Mutating an antibody Fv against a frog CARD domain-containing protein

Target, the CARD domain-containing protein of Eleutherodactylus coqui (possibly one domain of it): MISYCFLFIFTEKMQDLASATQRLSLREVSCGLSQHHSNHFLDIHLGDLTRLITMVAPVLDDLLPQKLISHEQYHNVHKEKSTEKQMRALYDCTSCLRDVDKDKVIKALRRHNPSSRIWELDSL

Starting antibody Fv: VH: QVHLQQSGAELLRPGTSVKMSCKASGYTFSNYKLGWTKQRPGHGLEWIGDILSRFDFLNYNEKFKGKATLTADKSSSTAYMQFSSLTSEDSAIYYCARTINLYLDKKKREYWGQGTSVTVSS VL: DIILTQDELSNPVTSGESVSISCRSSKSLDKFLNKIYFNWFLQRPGQSPQLLIYLASNRASGVSDRFSGSGSGTDFTLEISRVKAEDVGVYYCQQAQDLPFTFGGGTKLEIK

The site comprised helical surfaces and the target's tail. The heavy chain (HC) met a hydrophobic patch around target Phe41 and Ile106 with CDR-H2, and reached target Ile44, His45 and the tail with CDR-H3. The light chain (LC) lay against target Asp48, Leu52, Arg117 and Leu124. The tail offered two acidic side chains, Glu120 and Asp122.

Numbering is sequential along each chain, and residues without HC or LC belong to the target. Every structure and binding outcome here was computed, not measured. Each mutant was compared with the parent sequence, meaning the best design up to that point.

1. The first mutant had arginine in place of LC Phe101, a CDR-L3 residue with no steady target contact. Owing to this mutation, the complex was predicted to strengthen. The arginine formed a salt bridge with Asp122 and a hydrogen bond to the Glu120 backbone, so a long cation probably suited the acidic tail. The pose also shifted, and HC Lys33 traded its Glu120 salt bridge for hydrogen bonds to the target backbone. This mutant became the parent sequence.

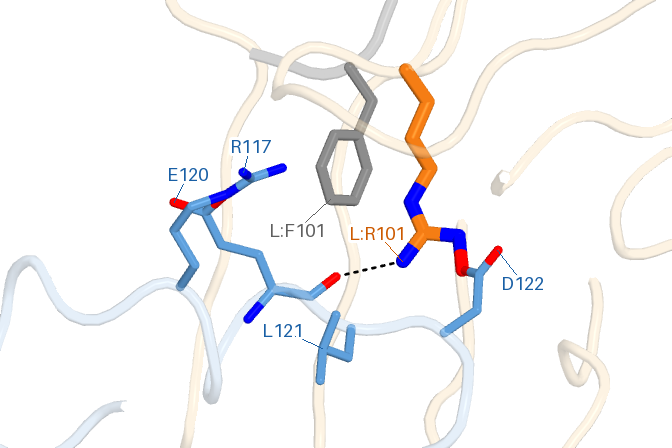
Arginine (orange) in place of LC Phe101 (gray), with target Arg117, Glu120, Leu121 and Asp122 (blue). Throughout, dashed lines are the polar contacts of just the one model drawn; the discussion ignores those that don't recur across predictions.

2. Valine went in place of HC Lys33 in CDR-H1, which had hydrogen-bonded to the backbone of Trp119 and Leu121 and rested on Leu124. Carrying valine, the binder formed a far weaker predicted interaction than the parent sequence did. Valine touched only Ser123. Its short hydrocarbon side chain cannot donate hydrogen bonds, which likely cost the antibody an anchor on the tail.

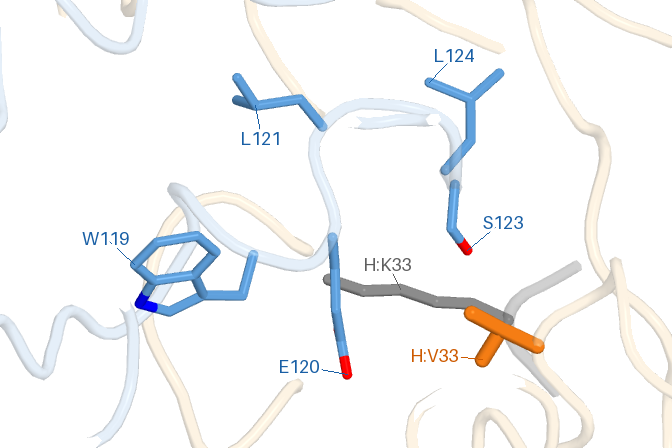
Valine in place of HC Lys33, with target Trp119, Glu120, Leu121, Ser123 and Leu124.

3. This mutant combined histidine in place of HC Lys33, tryptophan in place of LC Leu33 and histidine in place of LC Leu99. The lysine had held the tail backbone, LC Leu33 had contacted Asp48, Arg51 and Leu52, and LC Leu99 had lain against Glu120. Together they left the antibody a much weaker binder in the model. HC His33 hydrogen-bonded to Asp122 instead of the backbone, the tryptophan added Leu121, and LC His99 only grazed Glu120. Losing the lysine was a plausible cause, though not an isolated one.

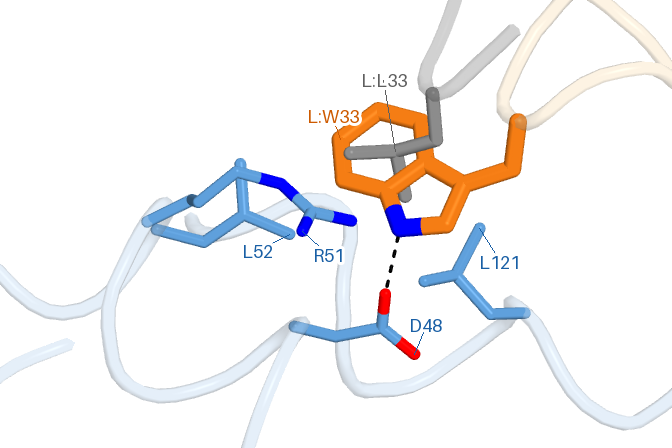
Tryptophan in place of LC Leu33, with target Asp48, Arg51, Leu52 and Leu121.

4. Next came aspartate in place of HC Asn31, isoleucine in place of HC Leu58 and tyrosine in place of LC Arg101. The asparagine had no steady contact, the leucine's backbone had bonded to Arg110, and the arginine had held Glu120 and Asp122. For this variant, the computed strength of binding shrank. The aspartate made no lasting contact, and the other new residues merely brushed the target. Removing the cation may have mattered most, since that undid the charge pairing of mutant 1.

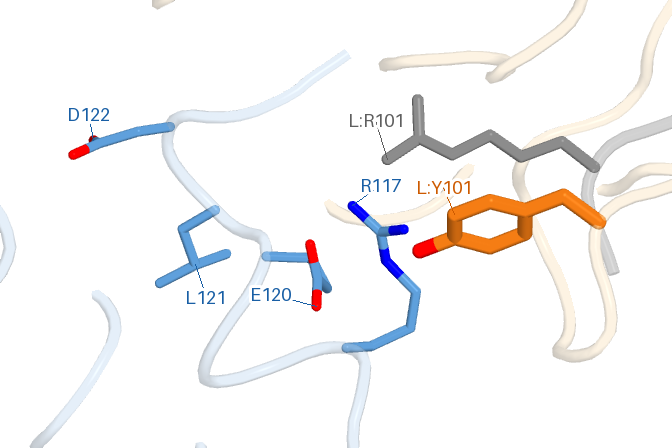
Tyrosine in place of LC Arg101, with target Arg117, Glu120, Leu121 and Asp122.

5. Serine was put in place of LC Gln97, whose backbone in CDR-L3 had hydrogen-bonded to Arg117. This yielded a binder predicted to grip the target less firmly than the parent sequence. Serine kept the same bond, so the contacts did not explain the decline.

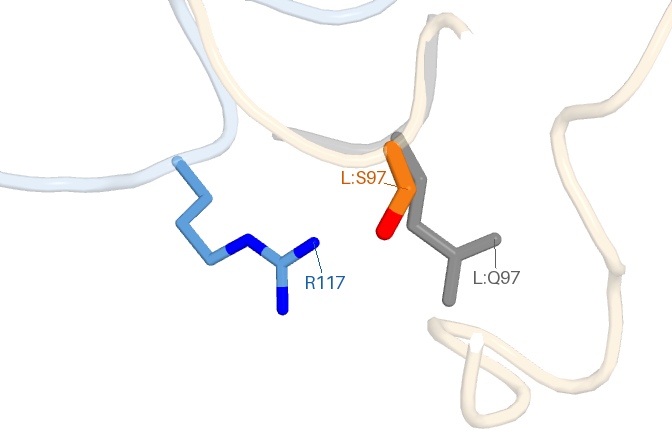
Serine in place of LC Gln97, with target Arg117.

6. Methionine was tried in place of HC Tyr103, a CDR-H3 residue that had packed against Ile44, His45 and Ser123 and hydrogen-bonded to Asp48. Introduced into this binder, it was a setback for predicted binding. Methionine touched Ile44 and Asp122, the pose moved, and HC Lys33 lost its backbone bonds. Tyrosine seemed to suit this helix by offering both a broad ring and a hydroxyl for Asp48.

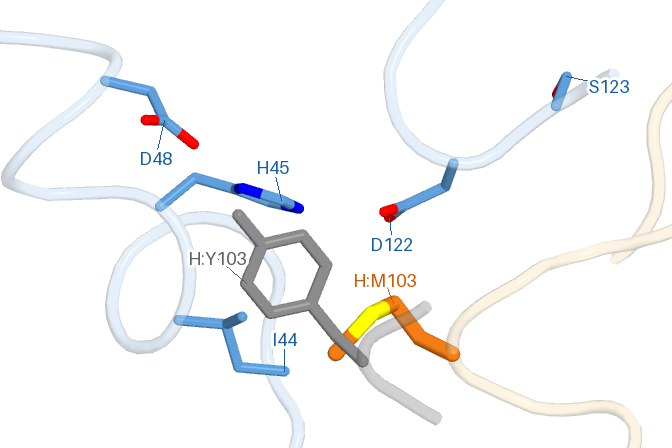
Methionine in place of HC Tyr103, with target Ile44, His45, Asp48, Asp122 and Ser123.

7. CDR-H3 received serine in place of HC Asn101, tryptophan in place of HC Leu102 and leucine in place of HC Tyr103. All three original residues had contacted Ser123, the asparagine by a backbone hydrogen bond, and the tyrosine had also held the Asp48 helix. Owing to these mutations, the modelled complex weakened greatly. Serine scarcely reached the tail, tryptophan bonded to Asp122, and leucine kept Ile44 and His45 but not Asp48. The lost hydrogen bonds may have contributed, but the effects could not be separated.

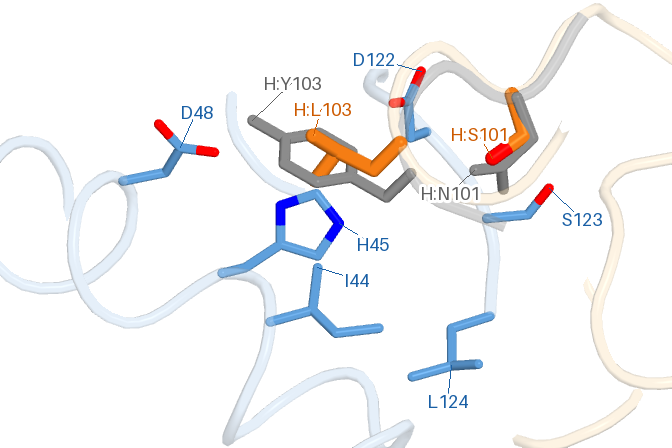
Leucine in place of HC Tyr103 and serine in place of HC Asn101, with target Ile44, His45, Asp48, Asp122, Ser123 and Leu124.

8. Tryptophan went in place of HC Leu58 in CDR-H2, which had bonded to Arg110 through its backbone. Carrying it, the binder formed a weaker predicted interaction than the parent sequence did. The backbone bond survived and the larger ring gained nothing, leaving no clear explanation in the contacts.

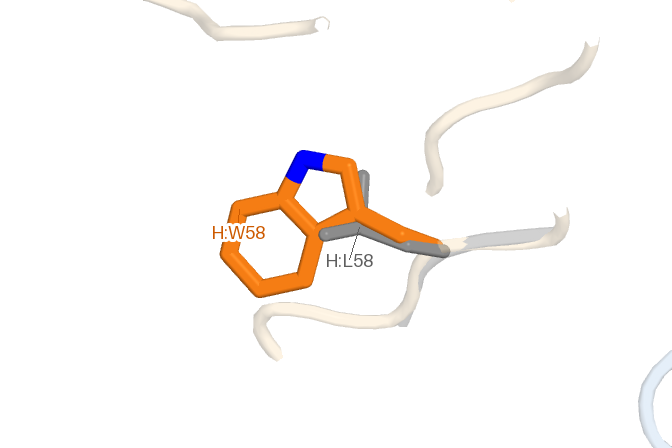
Tryptophan in place of HC Leu58, with no target residue near enough to draw.

9. This mutant had phenylalanine in place of LC Tyr37, a CDR-L1 residue resting on Leu121. The mutation left the antibody about an equally good binder by prediction. Phenylalanine kept the Leu121 contact, suggesting that the hydroxyl was dispensable. The parent sequence retained its tyrosine.

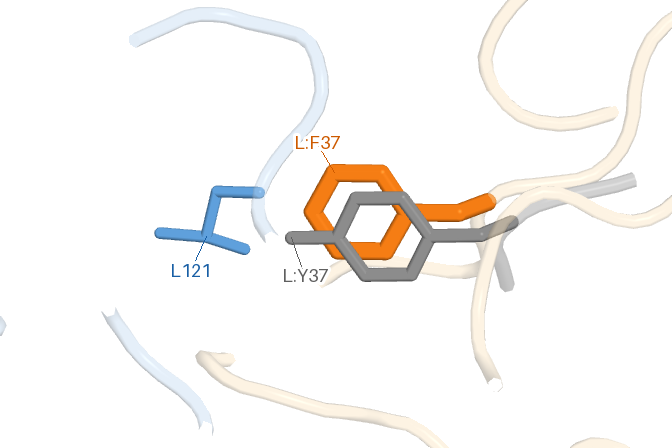
Phenylalanine in place of LC Tyr37, with target Leu121.

10. Isoleucine was put in place of HC Asn101, which had hydrogen-bonded to the Ser123 backbone. For this variant, the predicted strength of binding fell. Isoleucine only skimmed Asp122, the pose changed, and HC Tyr103 lost its bond to Asp48. A branched, nonpolar side chain may have fitted poorly beside the polar tail and unsettled neighbouring contacts.

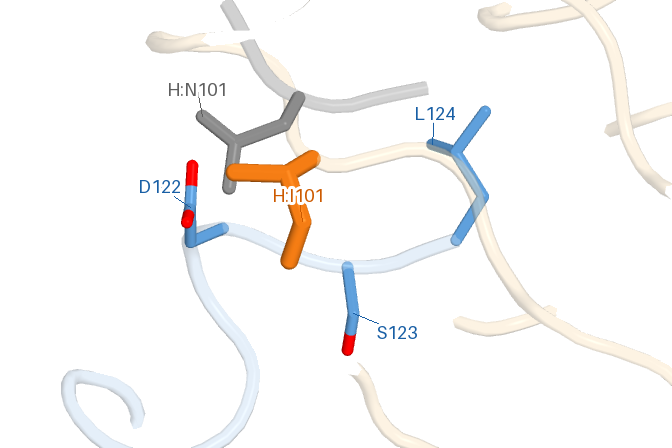
Isoleucine in place of HC Asn101, with target Asp122, Ser123 and Leu124.

11. Asparagine was tried in place of LC Tyr37, whose ring had lain against Leu121. It yielded a binder expected to hold the target less firmly than the parent sequence. Asparagine gained a hydrogen bond to Asp122 but gave up Leu121. Since phenylalanine had been tolerated, aromatic packing appeared to be worth more here than a new polar bond.

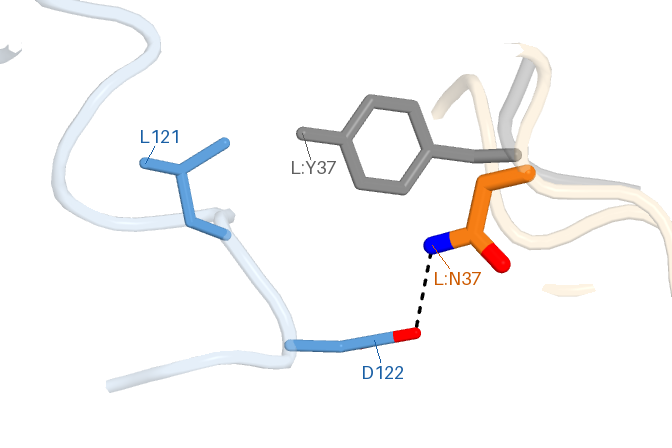
Asparagine in place of LC Tyr37, with target Leu121 and Asp122.

12. Methionine went in place of LC Leu99, a CDR-L3 residue lying against Glu120. Introduced into this binder, it was an improvement for predicted binding. Methionine touched the same residue, while HC Ile100 gained contact with Asp122 and HC Asn101 lost its Ser123 hydrogen bond. The flexible, unbranched chain may have fitted better along Glu120, though the contacts did not settle this. This mutant became the parent sequence.

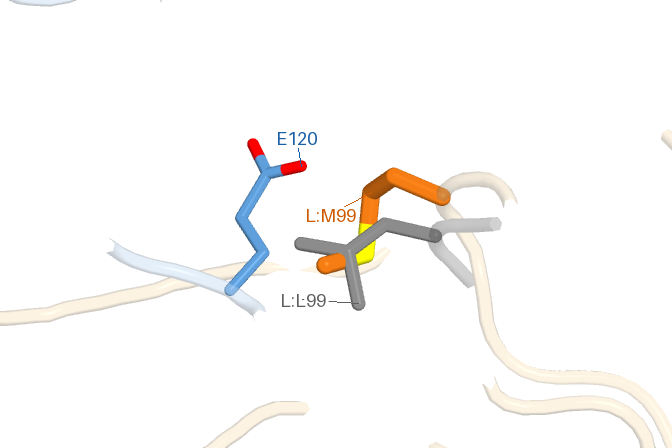
Methionine in place of LC Leu99, with target Glu120.

13. This mutant combined alanine in place of HC Thr99, glycine in place of HC Leu104 and leucine in place of LC Met99. The threonine had grazed Asp122, HC Leu104 had brushed Phe41 and Ile44, and the methionine had lain against Glu120. Owing to these mutations, the complex was predicted to weaken sharply. Alanine and leucine kept their predecessors' contacts, but glycine made none, and HC Asn31 and HC Arg54 lost Phe41. Reversing mutant 12 probably cost something, and glycine may have loosened CDR-H3.

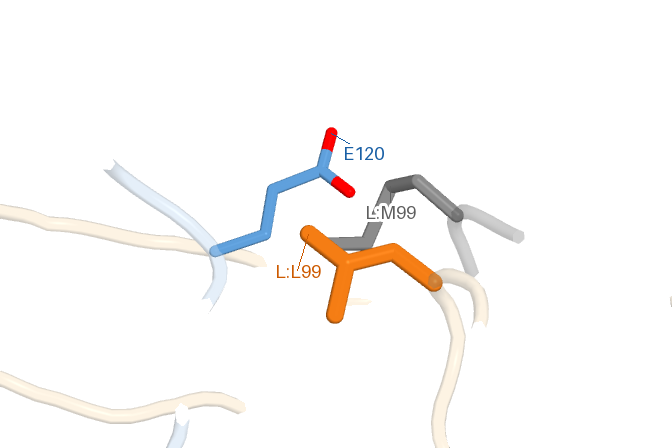
Leucine in place of LC Met99, with target Glu120.

14. Next were serine in place of HC Thr99, glycine in place of HC Leu104 and tyrosine in place of LC Arg101. The HC residues had only light contacts, whereas the arginine had bound Glu120 and Asp122. Carrying these mutations, the binder formed a far weaker predicted interaction than the parent sequence did. The model could not place it reliably, so no new contacts could be read. The glycine and tyrosine had each appeared in an earlier unfavorable mutant, but neither was tested alone.

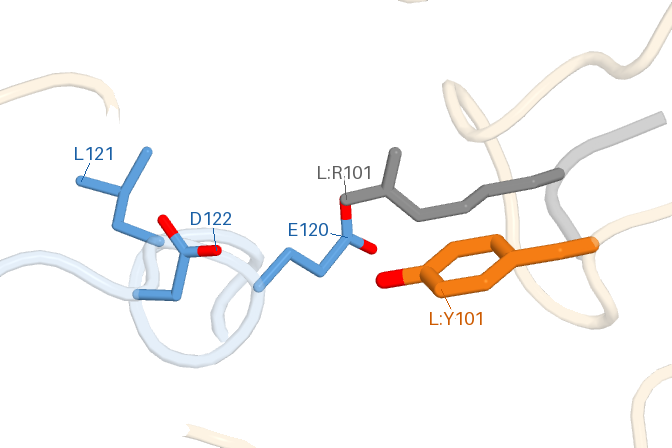
Tyrosine in place of LC Arg101, with target Glu120, Leu121 and Asp122.

15. Leucine was put in place of HC Thr99, which had made slight contact with Asp122 from the base of CDR-H3. This left the antibody a weaker binder in the model. Leucine found no steady contact, HC Lys33 lost Leu124, and HC Asn31 and HC Arg54 lost Phe41. With these neighbours, the extra bulk may have disturbed nearby loops without adding packing.

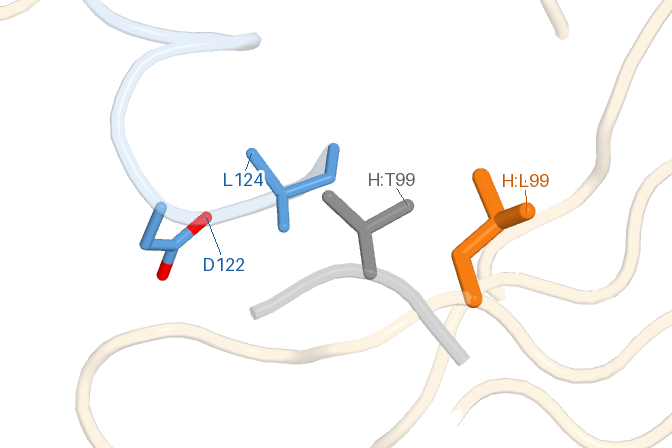
Leucine in place of HC Thr99, with target Asp122 and Leu124.

16. This mutant had leucine in place of HC Thr99, proline in place of HC Leu102 and lysine in place of LC Ala96. The threonine had grazed Asp122, HC Leu102 had rested on Ser123, and the alanine had brushed Leu121 and Asp122. For this variant, the predicted strength of binding grew. The lysine formed a salt bridge with Asp122, the new leucine packed against that same residue, and proline hardly met Ser123. Because the leucine alone had been unfavorable, the gain evidently depended on one or both companions, plausibly the added cation. This mutant became the parent sequence.

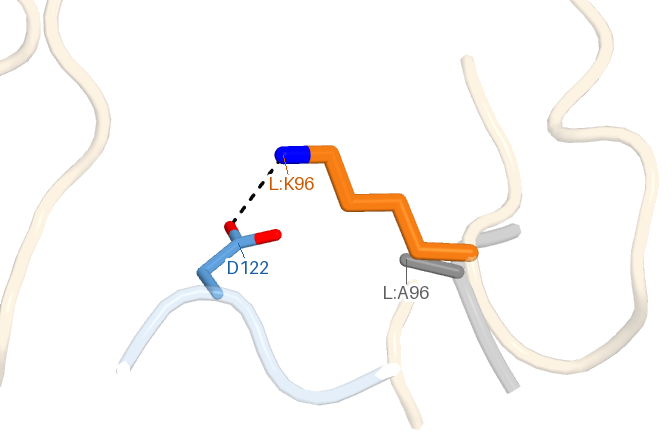
Lysine in place of LC Ala96, with target Asp122.

17. Tyrosine went in place of HC Phe55 in CDR-H2, which had nestled among Phe41, Asp103, Ile106, Lys107 and Leu124. It yielded a binder predicted to grip the target less firmly than the parent sequence. The tyrosine hydrogen-bonded to Asp103 but lost Phe41 and Leu124. Satisfying the hydroxyl may have drawn the ring away from its hydrophobic partners.

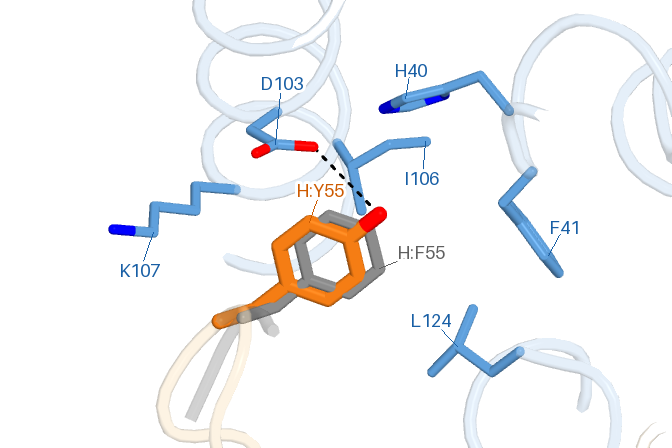
Tyrosine in place of HC Phe55, with target His40, Phe41, Asp103, Ile106, Lys107 and Leu124.

Mutant 16 was the best design overall, with a confidently modelled interface and far stronger predicted binding than the starting antibody. It carried HC Leu99, HC Pro102, LC Lys96, LC Met99 and LC Arg101.

Final sequence: VH: QVHLQQSGAELLRPGTSVKMSCKASGYTFSNYKLGWTKQRPGHGLEWIGDILSRFDFLNYNEKFKGKATLTADKSSSTAYMQFSSLTSEDSAIYYCARLINPYLDKKKREYWGQGTSVTVSS VL: DIILTQDELSNPVTSGESVSISCRSSKSLDKFLNKIYFNWFLQRPGQSPQLLIYLASNRASGVSDRFSGSGSGTDFTLEISRVKAEDVGVYYCQQKQDMPRTFGGGTKLEIK

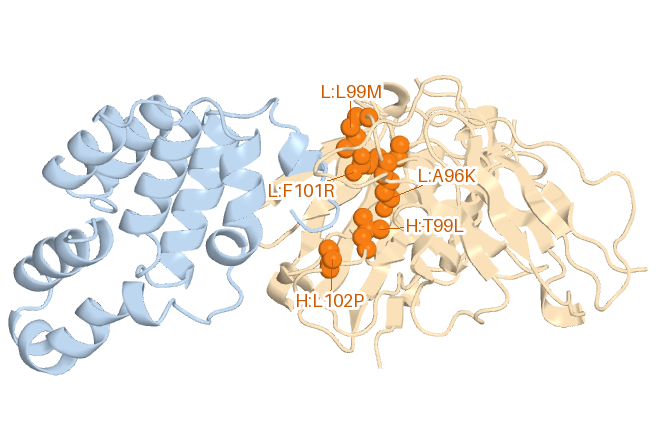
The whole final complex, with the target pale blue, the binder pale orange and the side chains that differ from the start as orange spheres.

The predictions favored long cations around the target's acidic tail. In the final model, HC Lys33 bonded to the backbone of Trp119 and Leu121, LC Arg101 held Glu120, and LC Lys96 had taken over the salt bridge with Asp122. Methionine was preferred to leucine at LC position 99, beside Glu120, and asparagine to isoleucine at HC position 101, beside Ser123.

They also favored aromatic rings matched to their surroundings: phenylalanine at HC position 55 for the patch of Phe41, Ile106 and Leu124, tyrosine at HC position 103 for Ile44, His45 and Asp48, and either at LC position 37 for Leu121. They argued against removing the cations, trading hydrophobic packing for a hydrogen bond, or assuming that residues bound only through their backbone, such as HC Leu58 and LC Gln97, were free to change. Glycine at HC position 104 remained suspect, though it was tested only in combination, and leucine at HC position 99 was favored only alongside HC Pro102 and LC Lys96.